# Interface mutations in a minibinder against a Terribacillus protein

The target was the glyoxalase/fosfomycin resistance/dioxygenase domain-containing protein from Terribacillus.

Target sequence: MFKIELFVHKLSASVVFYRCLLGKGCTAHDEKSALFKAEGSGSLLLTDEAVLHADHYFASMAESRKGKGVELILPVDDVEMVYNKFKNIYPDHIESKIIARPWGKLDFRVIDPDGYYVRVTS

Starting minibinder sequence: GFKAKMEAELEDGKIVEAEFEFDEDWFDRVKEILEKKAGFDKDDMKFTYEFGEDNDNVNELELVLKVKVKGLKKPVTVRLTISPQ

Predicted starting complex, target first:
């Protein structure tokens, strides 16, 4: 399945955000990138957008809204525990509060520091 | 708001401690504190993110950084605990 790479405005801010959302799973990385591996799932690579030189395809994205038309779906073991910690630290990043869906899953929705939309689900 | 409590033990056993308001610029504040209190030059520090085990406290987040400093034998471990004010 896909591995996802996000180019981010400020790596240090994004690292804390996804640390909070995923708990554990970040493999130590340098000042330019951080890799998060979710248990039994793919990987999320965060890369400082400053590494993009001017002719890179994504170079213009640094000044525009990122992730239009993409929703990242993140399964976690305990959605309620993650939500309760996340809402205390990042209340302004919650787009949709936790809710039970008709198909039997719990999810909540957040917007990351760069505007990437994330659905956190059971 | 949130506050960050920072602790780092230097090679000689000296403890660097600080508290500051946690925001998206937290990393710049850590660098400033190390420059001011540990005497490191900004150009001599290279940082790696390394997460220790998190606790299950829903009001607290722990971050761990390893700082490779030119002239030191081992990286300095910087621990931050982020919690409500």
């Amino acid at each position: 399945m896909f591995k996802i790479e996000l180019f981010v405005h400020k790596l240090s801010a994004s690292v804390v955000f996804y640390r909070c959302l995923l708990g554990k799973g970040c493999t130590a990385h340098d000042e330019k990138s951080a890799l998060f591996k979710a248990e039994g799932s793919g990987s999320l690579l965060l890369t400082d957008e400053a590494v993009l030189h001017a002719d890179h395809y994504f170079a213009s994205m640094a000044e525009s809204r990122k992730g239009k038309g993409v929703e990242l779906i993140l399964p976690v073991d305990d959605v309620e525990m993650v939500y309760n910690k996340f809402k205390n630290i990042y209340p302004d990043h919650i787009e949709s509060k936790i809710i039970a869906r008709p198909w039997g899953k719990l999810d909540f929705r957040v917007i990351d520091p760069d505007g990437y939309y994330v659905r956190v689900t059971s | 708001g949130f506050k960050a409590k920072m602790e780092a033990e230097l090679e000689d056993g000296k403890i660097v401690e600080a508290e500051f308001e946690f925001d998206e610029d937290w990393f710049d504040r850590v660098k400033e504190i190390l420059e001011k209190k540990a005497g490191f030059d900004k150009d001599d520090m290279k940082f790696t993110y390394e997460f220790g085990e998190d606790n299950d406290n829903v009001n607290e987040l722990e971050l761990v950084l390893k700082v490779k400093v030119k002239g030191l034998k081992k990286p300095v471990t910087v621990r931050l605990t982020i919690s409500p004010q």

All structures and binding outcomes described here were predicted by computation, and none was measured.

## The binder's loops

It seemed that N to L at position 57, placed in the starting design as the first parent, was inconsequential for predicted binding. Binder N57 had made a backbone hydrogen bond with target K85, which leucine only grazed. Binder D56 gained salt bridges to target R19 and K85, perhaps offsetting this and other lost contacts. The parent was retained.

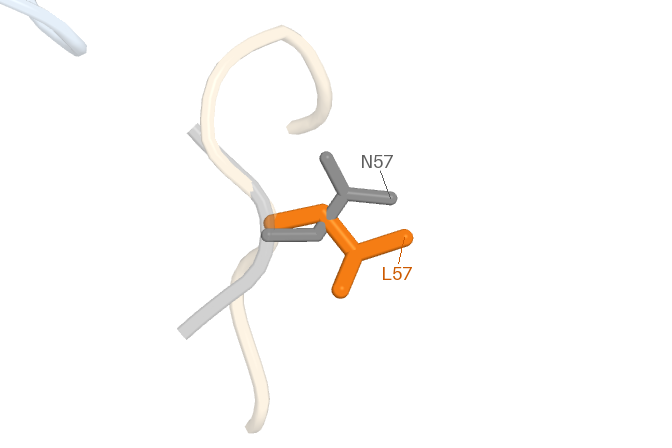
N to L at position 57, with the old side chain gray and the new one orange; target residues are blue in close-ups, but none lay near enough here. Each close-up shows one of several predicted models, with close polar atoms joined by dashes; the description keeps to bonds found in a majority of the models.

The variant combining F to P at position 22 with E to H at position 24 was predicted to leave the binder about as able to bind. Proline gave up the contact of binder F22 with target V16, while position 24 stayed marginal. New contacts, including a salt bridge from binder K31 to target E31, may have compensated. Neither mutation was kept.

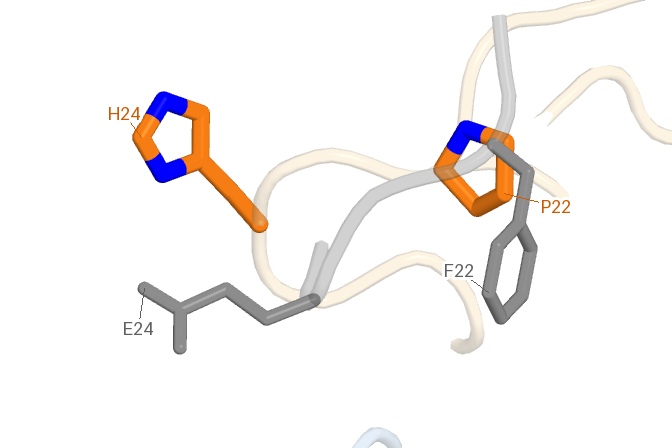
F to P at position 22 and E to H at position 24, with the old binder laid onto the new pose and no target residue near enough to draw.

For E to K at position 53, the computed result was parity with the parent, which stayed in place. Binder E53 had rested against target K24, whereas lysine only brushed target R19 and G23. Tolerance of a charge reversal suggested that this side chain contributed little.

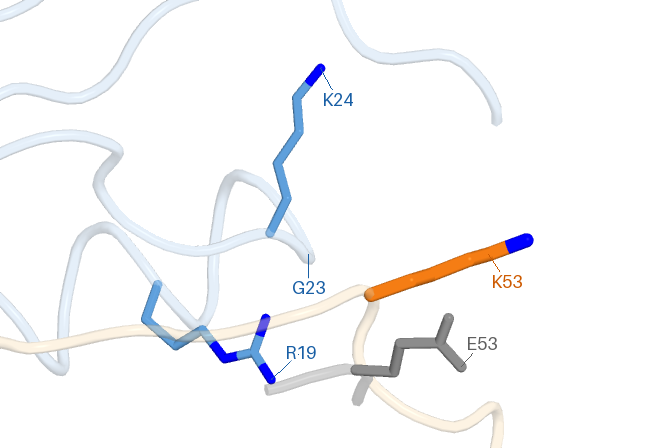
E to K at position 53, with target R19, G23 and K24.

Placing N to F at position 57 in the parent appeared unfavorable to predicted binding, and the mutation was dropped. The complex could not be modelled reliably, so the fate of the hydrogen bond to target K85 was unknown. Since leucine had been tolerated, the larger, rigid ring may have been harder for this loop to accommodate.

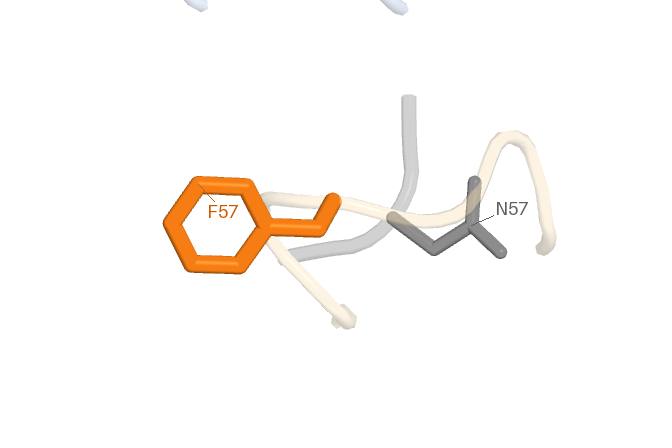
N to F at position 57, with no target residue close enough to show.

The D to E variant at position 25 was expected to bind about as well as the parent and was not adopted. Both acids formed a salt bridge with target K10, suggesting that the flexible lysine could accept a partner one methylene longer.

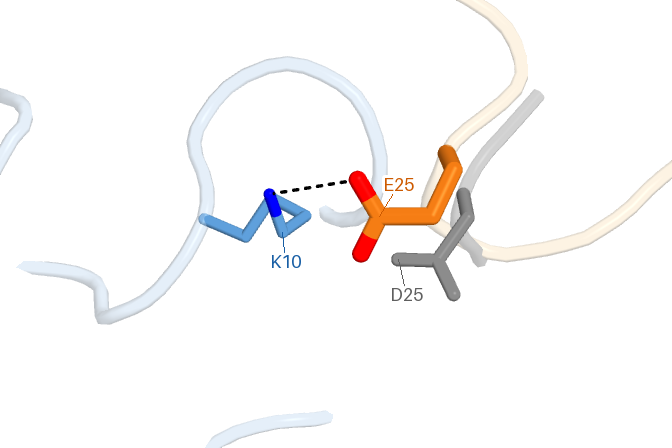
D to E at position 25, with target K10.

## The third strand and the surrounding interface

With Y to L at position 49, predicted binding showed a loss relative to the parent, which was retained. Binder Y49 had lain against target V15, but the variant gave no dependable binding geometry for comparison. A branched aliphatic side chain may have covered this surface less well than an aromatic ring.

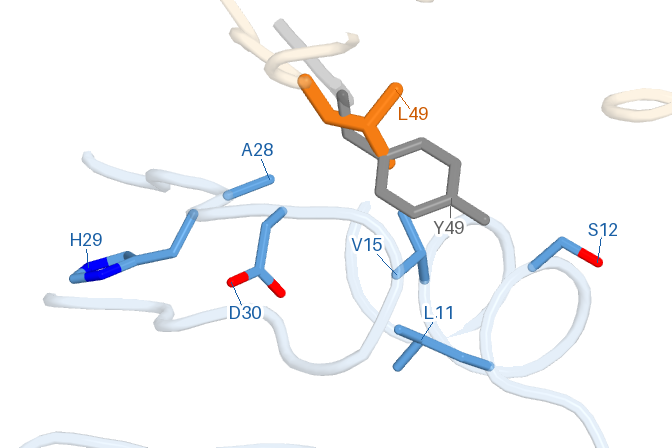
Y to L at position 49, with target L11, S12, V15, A28, H29 and D30.

The mutation T to F at position 48 seemed strongly favorable to predicted binding, and this variant became the parent. Local contacts did not explain the gain, since threonine had sat against target H29 and phenylalanine scarcely reached it. Elsewhere, binder E24 gained a main-chain hydrogen bond with target A13, binder P84 met target I89, and binder F2 moved from target I89 to Y90. The ring may therefore have altered how the whole binder was seated.

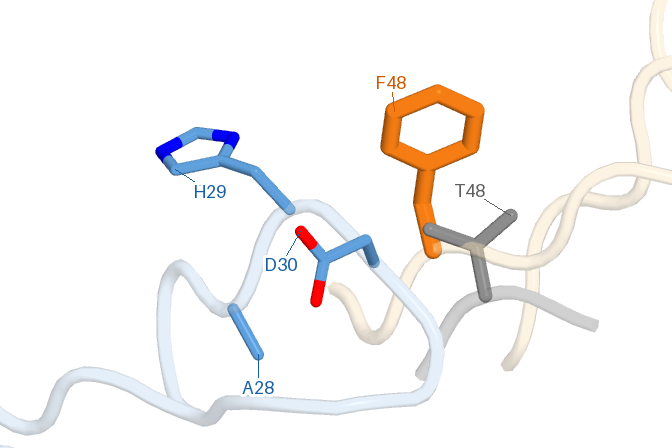
T to F at position 48, with target A28, H29 and D30.

The E to D variant at position 24 was predicted to be far less able to bind than this new parent and was discarded. Aspartate kept a backbone hydrogen bond with target S12 and still touched target A13, but lost the main-chain bond to A13. The shorter side chain may have changed the loop's geometry despite preserving its charge.

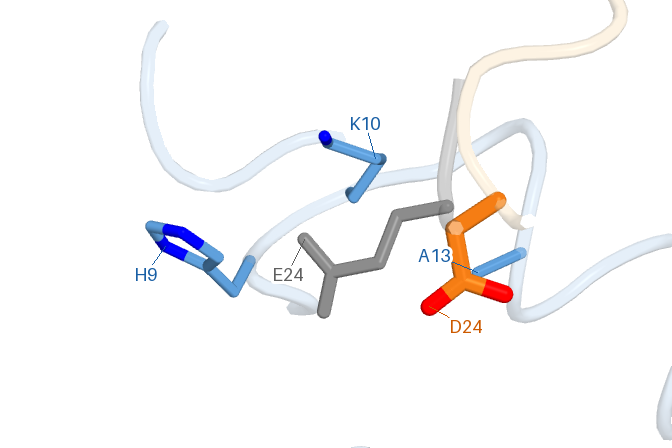
E to D at position 24, with target H9, K10 and A13.

When G to W at position 52 and N to W at position 55 were examined together, the result was a large predicted loss, and neither was kept. Binder position 52 retained its backbone hydrogen bond with target R19. Position 55 exchanged its backbone bond with target K85 for packing against target L22, G23, M81 and V82. The added bulk may have strained the loop, although neither mutation could be blamed individually.

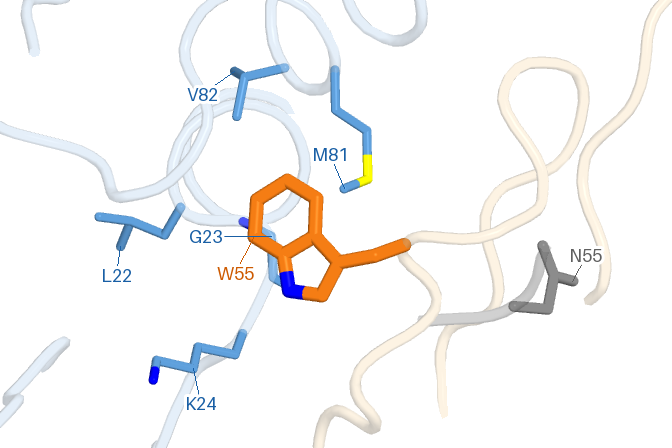
N to W at position 55, with the old binder laid onto the new pose, beside target L22, G23, K24, M81 and V82.

In the parent, Y to F at position 49 appeared strongly unfavorable to modelled binding and was set aside. Tyrosine had contacted target V15, A28 and A34, whereas phenylalanine kept only V15. Binder E24 also lost its backbone bonds with target S12 and A13, suggesting that the hydroxyl helped to seat this particular parent.

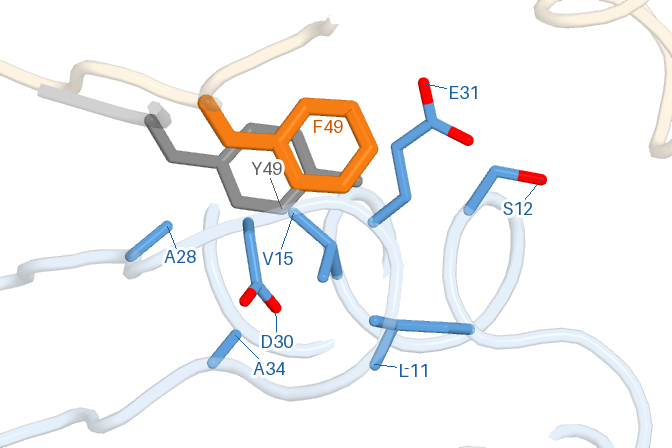
Y to F at position 49, with target L11, S12, V15, A28, D30, E31 and A34.

The E to D variant at position 62, in the fourth strand, was computed to be less able to bind, so the parent stood. Its backbone hydrogen bond with target R19 survived, leaving no local explanation. The distant binder E24 again lost its bonds with target S12 and A13, consistent with an indirect effect.

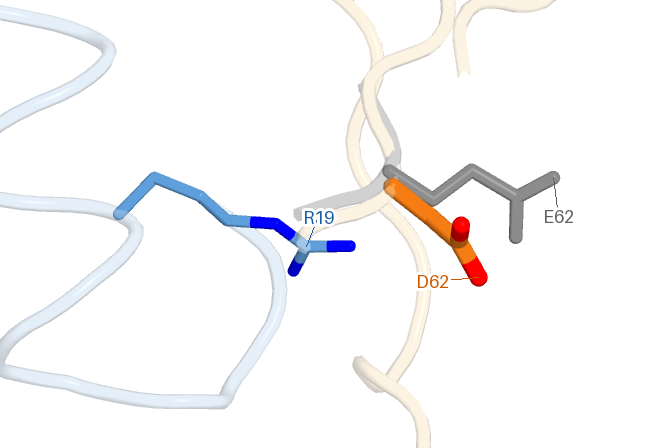
E to D at position 62, with target R19.

For F to H at position 51, the outcome was a large loss in predicted binding, and the mutation was rejected. Binder F51, in the loop after the third strand, had pressed against target G25 and C26, which histidine hardly met. The neighboring binder G52 also lost its backbone bond with target R19. A more polar ring may have suited this patch poorly.

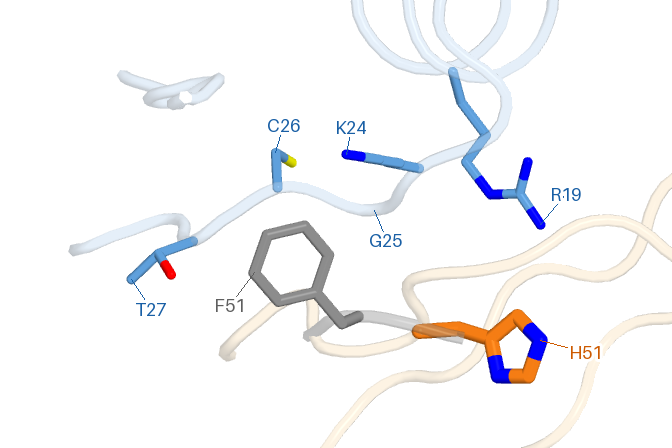
F to H at position 51, with target R19, K24, G25, C26 and T27.

## Across the binder's sheet

It seemed that F to N at position 2 was favorable to predicted binding, and it joined F48 in a new parent. In the binder's first strand, F2 had leaned on target Y90. Asparagine instead lay against target I89 and hydrogen-bonded to its backbone. A small amide plausibly suited this helix end, where main-chain groups often lack partners. The main-chain bond between binder E24 and target A13 disappeared here too, so its loss did not always signal a poorer design.

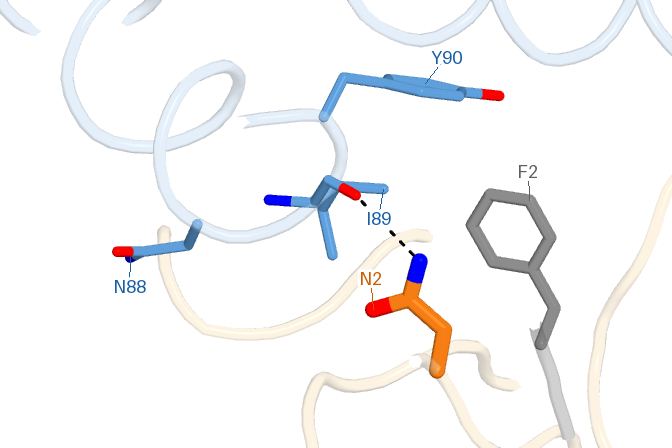
F to N at position 2, with target N88, I89 and Y90.

The variant pairing Y to F at position 49 with F to A at position 51 was predicted to be better able to bind, and it became the parent. Binder F49 kept target V15, gave up target L11, S12 and E31, and gained packing and a backbone hydrogen bond with target H29. Binder F51 had by now contacted target V15, R19 and C26, whereas alanine only skimmed C26 and T27.

Nearby, binder G52 gained a main-chain bond with target G25, and binder D54 a salt bridge with target R19. Removing the ring at position 51 may have let the strand and loop settle closer, which histidine would not have allowed. However, alanine was never tried alone, and phenylalanine at position 49 had fared badly in an earlier parent, so the gain could be assigned only to the pair.

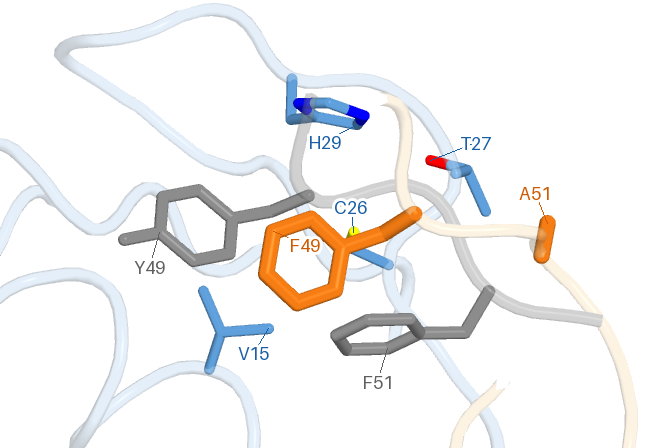
Y to F at position 49 and F to A at position 51, with the old binder laid onto the new pose, beside target V15, C26, T27 and H29.

Binding computed for I to V at position 15 showed a large loss, and the parent was kept. Neither side chain, in the binder's second strand, made lasting contact with the target. Yet binder F49 lost its hold on target H29, and binder G52 its bond with target G25. Isoleucine may have supported the interface through packing within the binder.

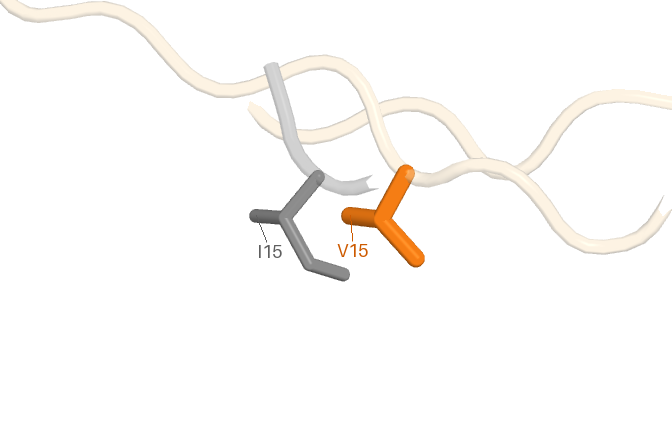
I to V at position 15, with no target residue within drawing distance.

Introducing P to G at position 84 appeared strongly unfavorable to predicted binding, and the mutation was not carried forward. Proline, in the binder's fifth strand, had nestled against target N88 and I89, which glycine scarcely reached. The bonds from binder F49 to target H29 and from binder G52 to target G25 also vanished. Glycine probably removed both a packing surface and a restraint on the backbone.

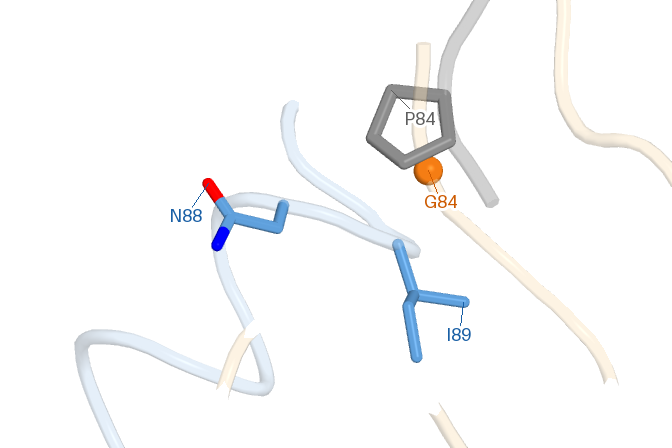
P to G at position 84, with target N88 and I89.

## The interface as a whole

The best design carried F to N at position 2, T to F at position 48, Y to F at position 49 and F to A at position 51. It was predicted to bind far better than the starting design, and its interface was modelled with confidence.

Final sequence: GNKAKMEAELEDGKIVEAEFEFDEDWFDRVKEILEKKAGFDKDDMKFFFEAGEDNDNVNELELVLKVKVKGLKKPVTVRLTISPQ

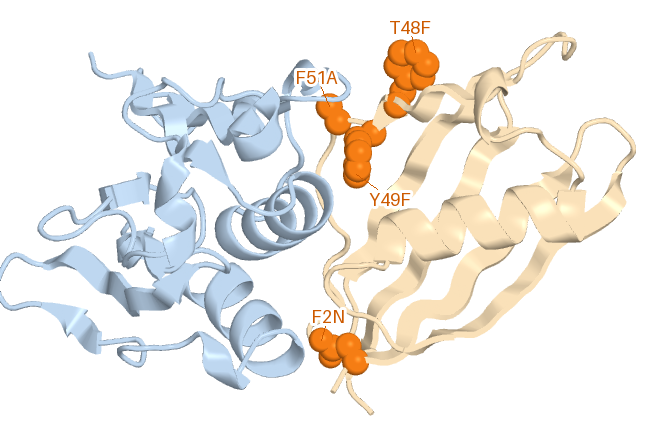
The whole final complex, with the target pale blue, the binder pale orange and side chains that differ from the start as orange spheres.

The predictions favored a binder that covered the target helix spanning S12 to C20 with nonpolar side chains, supplied by binder F22, W26, F27, F49 and L61. Acids met the flanking positive charges, with binder D25 and D28 at target K10 and binder D54 at target R19 and K85. Backbone hydrogen bonds from the binder segment G52 to E62 engaged target R19, G25, K85 and N88.

Among the side chains tried, the predictions preferred a small amide at binder position 2 and proline at 84, both beside target I89. They also favored phenylalanine at binder position 48 and an aromatic ring at 49, where phenylalanine succeeded only in a design with alanine at 51. Binder positions 25 and 53 tolerated the mutations tried in the starting design. The changes to avoid, by these predictions, were shortening binder I15, E24 or E62, and introducing leucine at 49, histidine at 51, paired tryptophans at 52 and 55, phenylalanine at 57 or glycine at 84.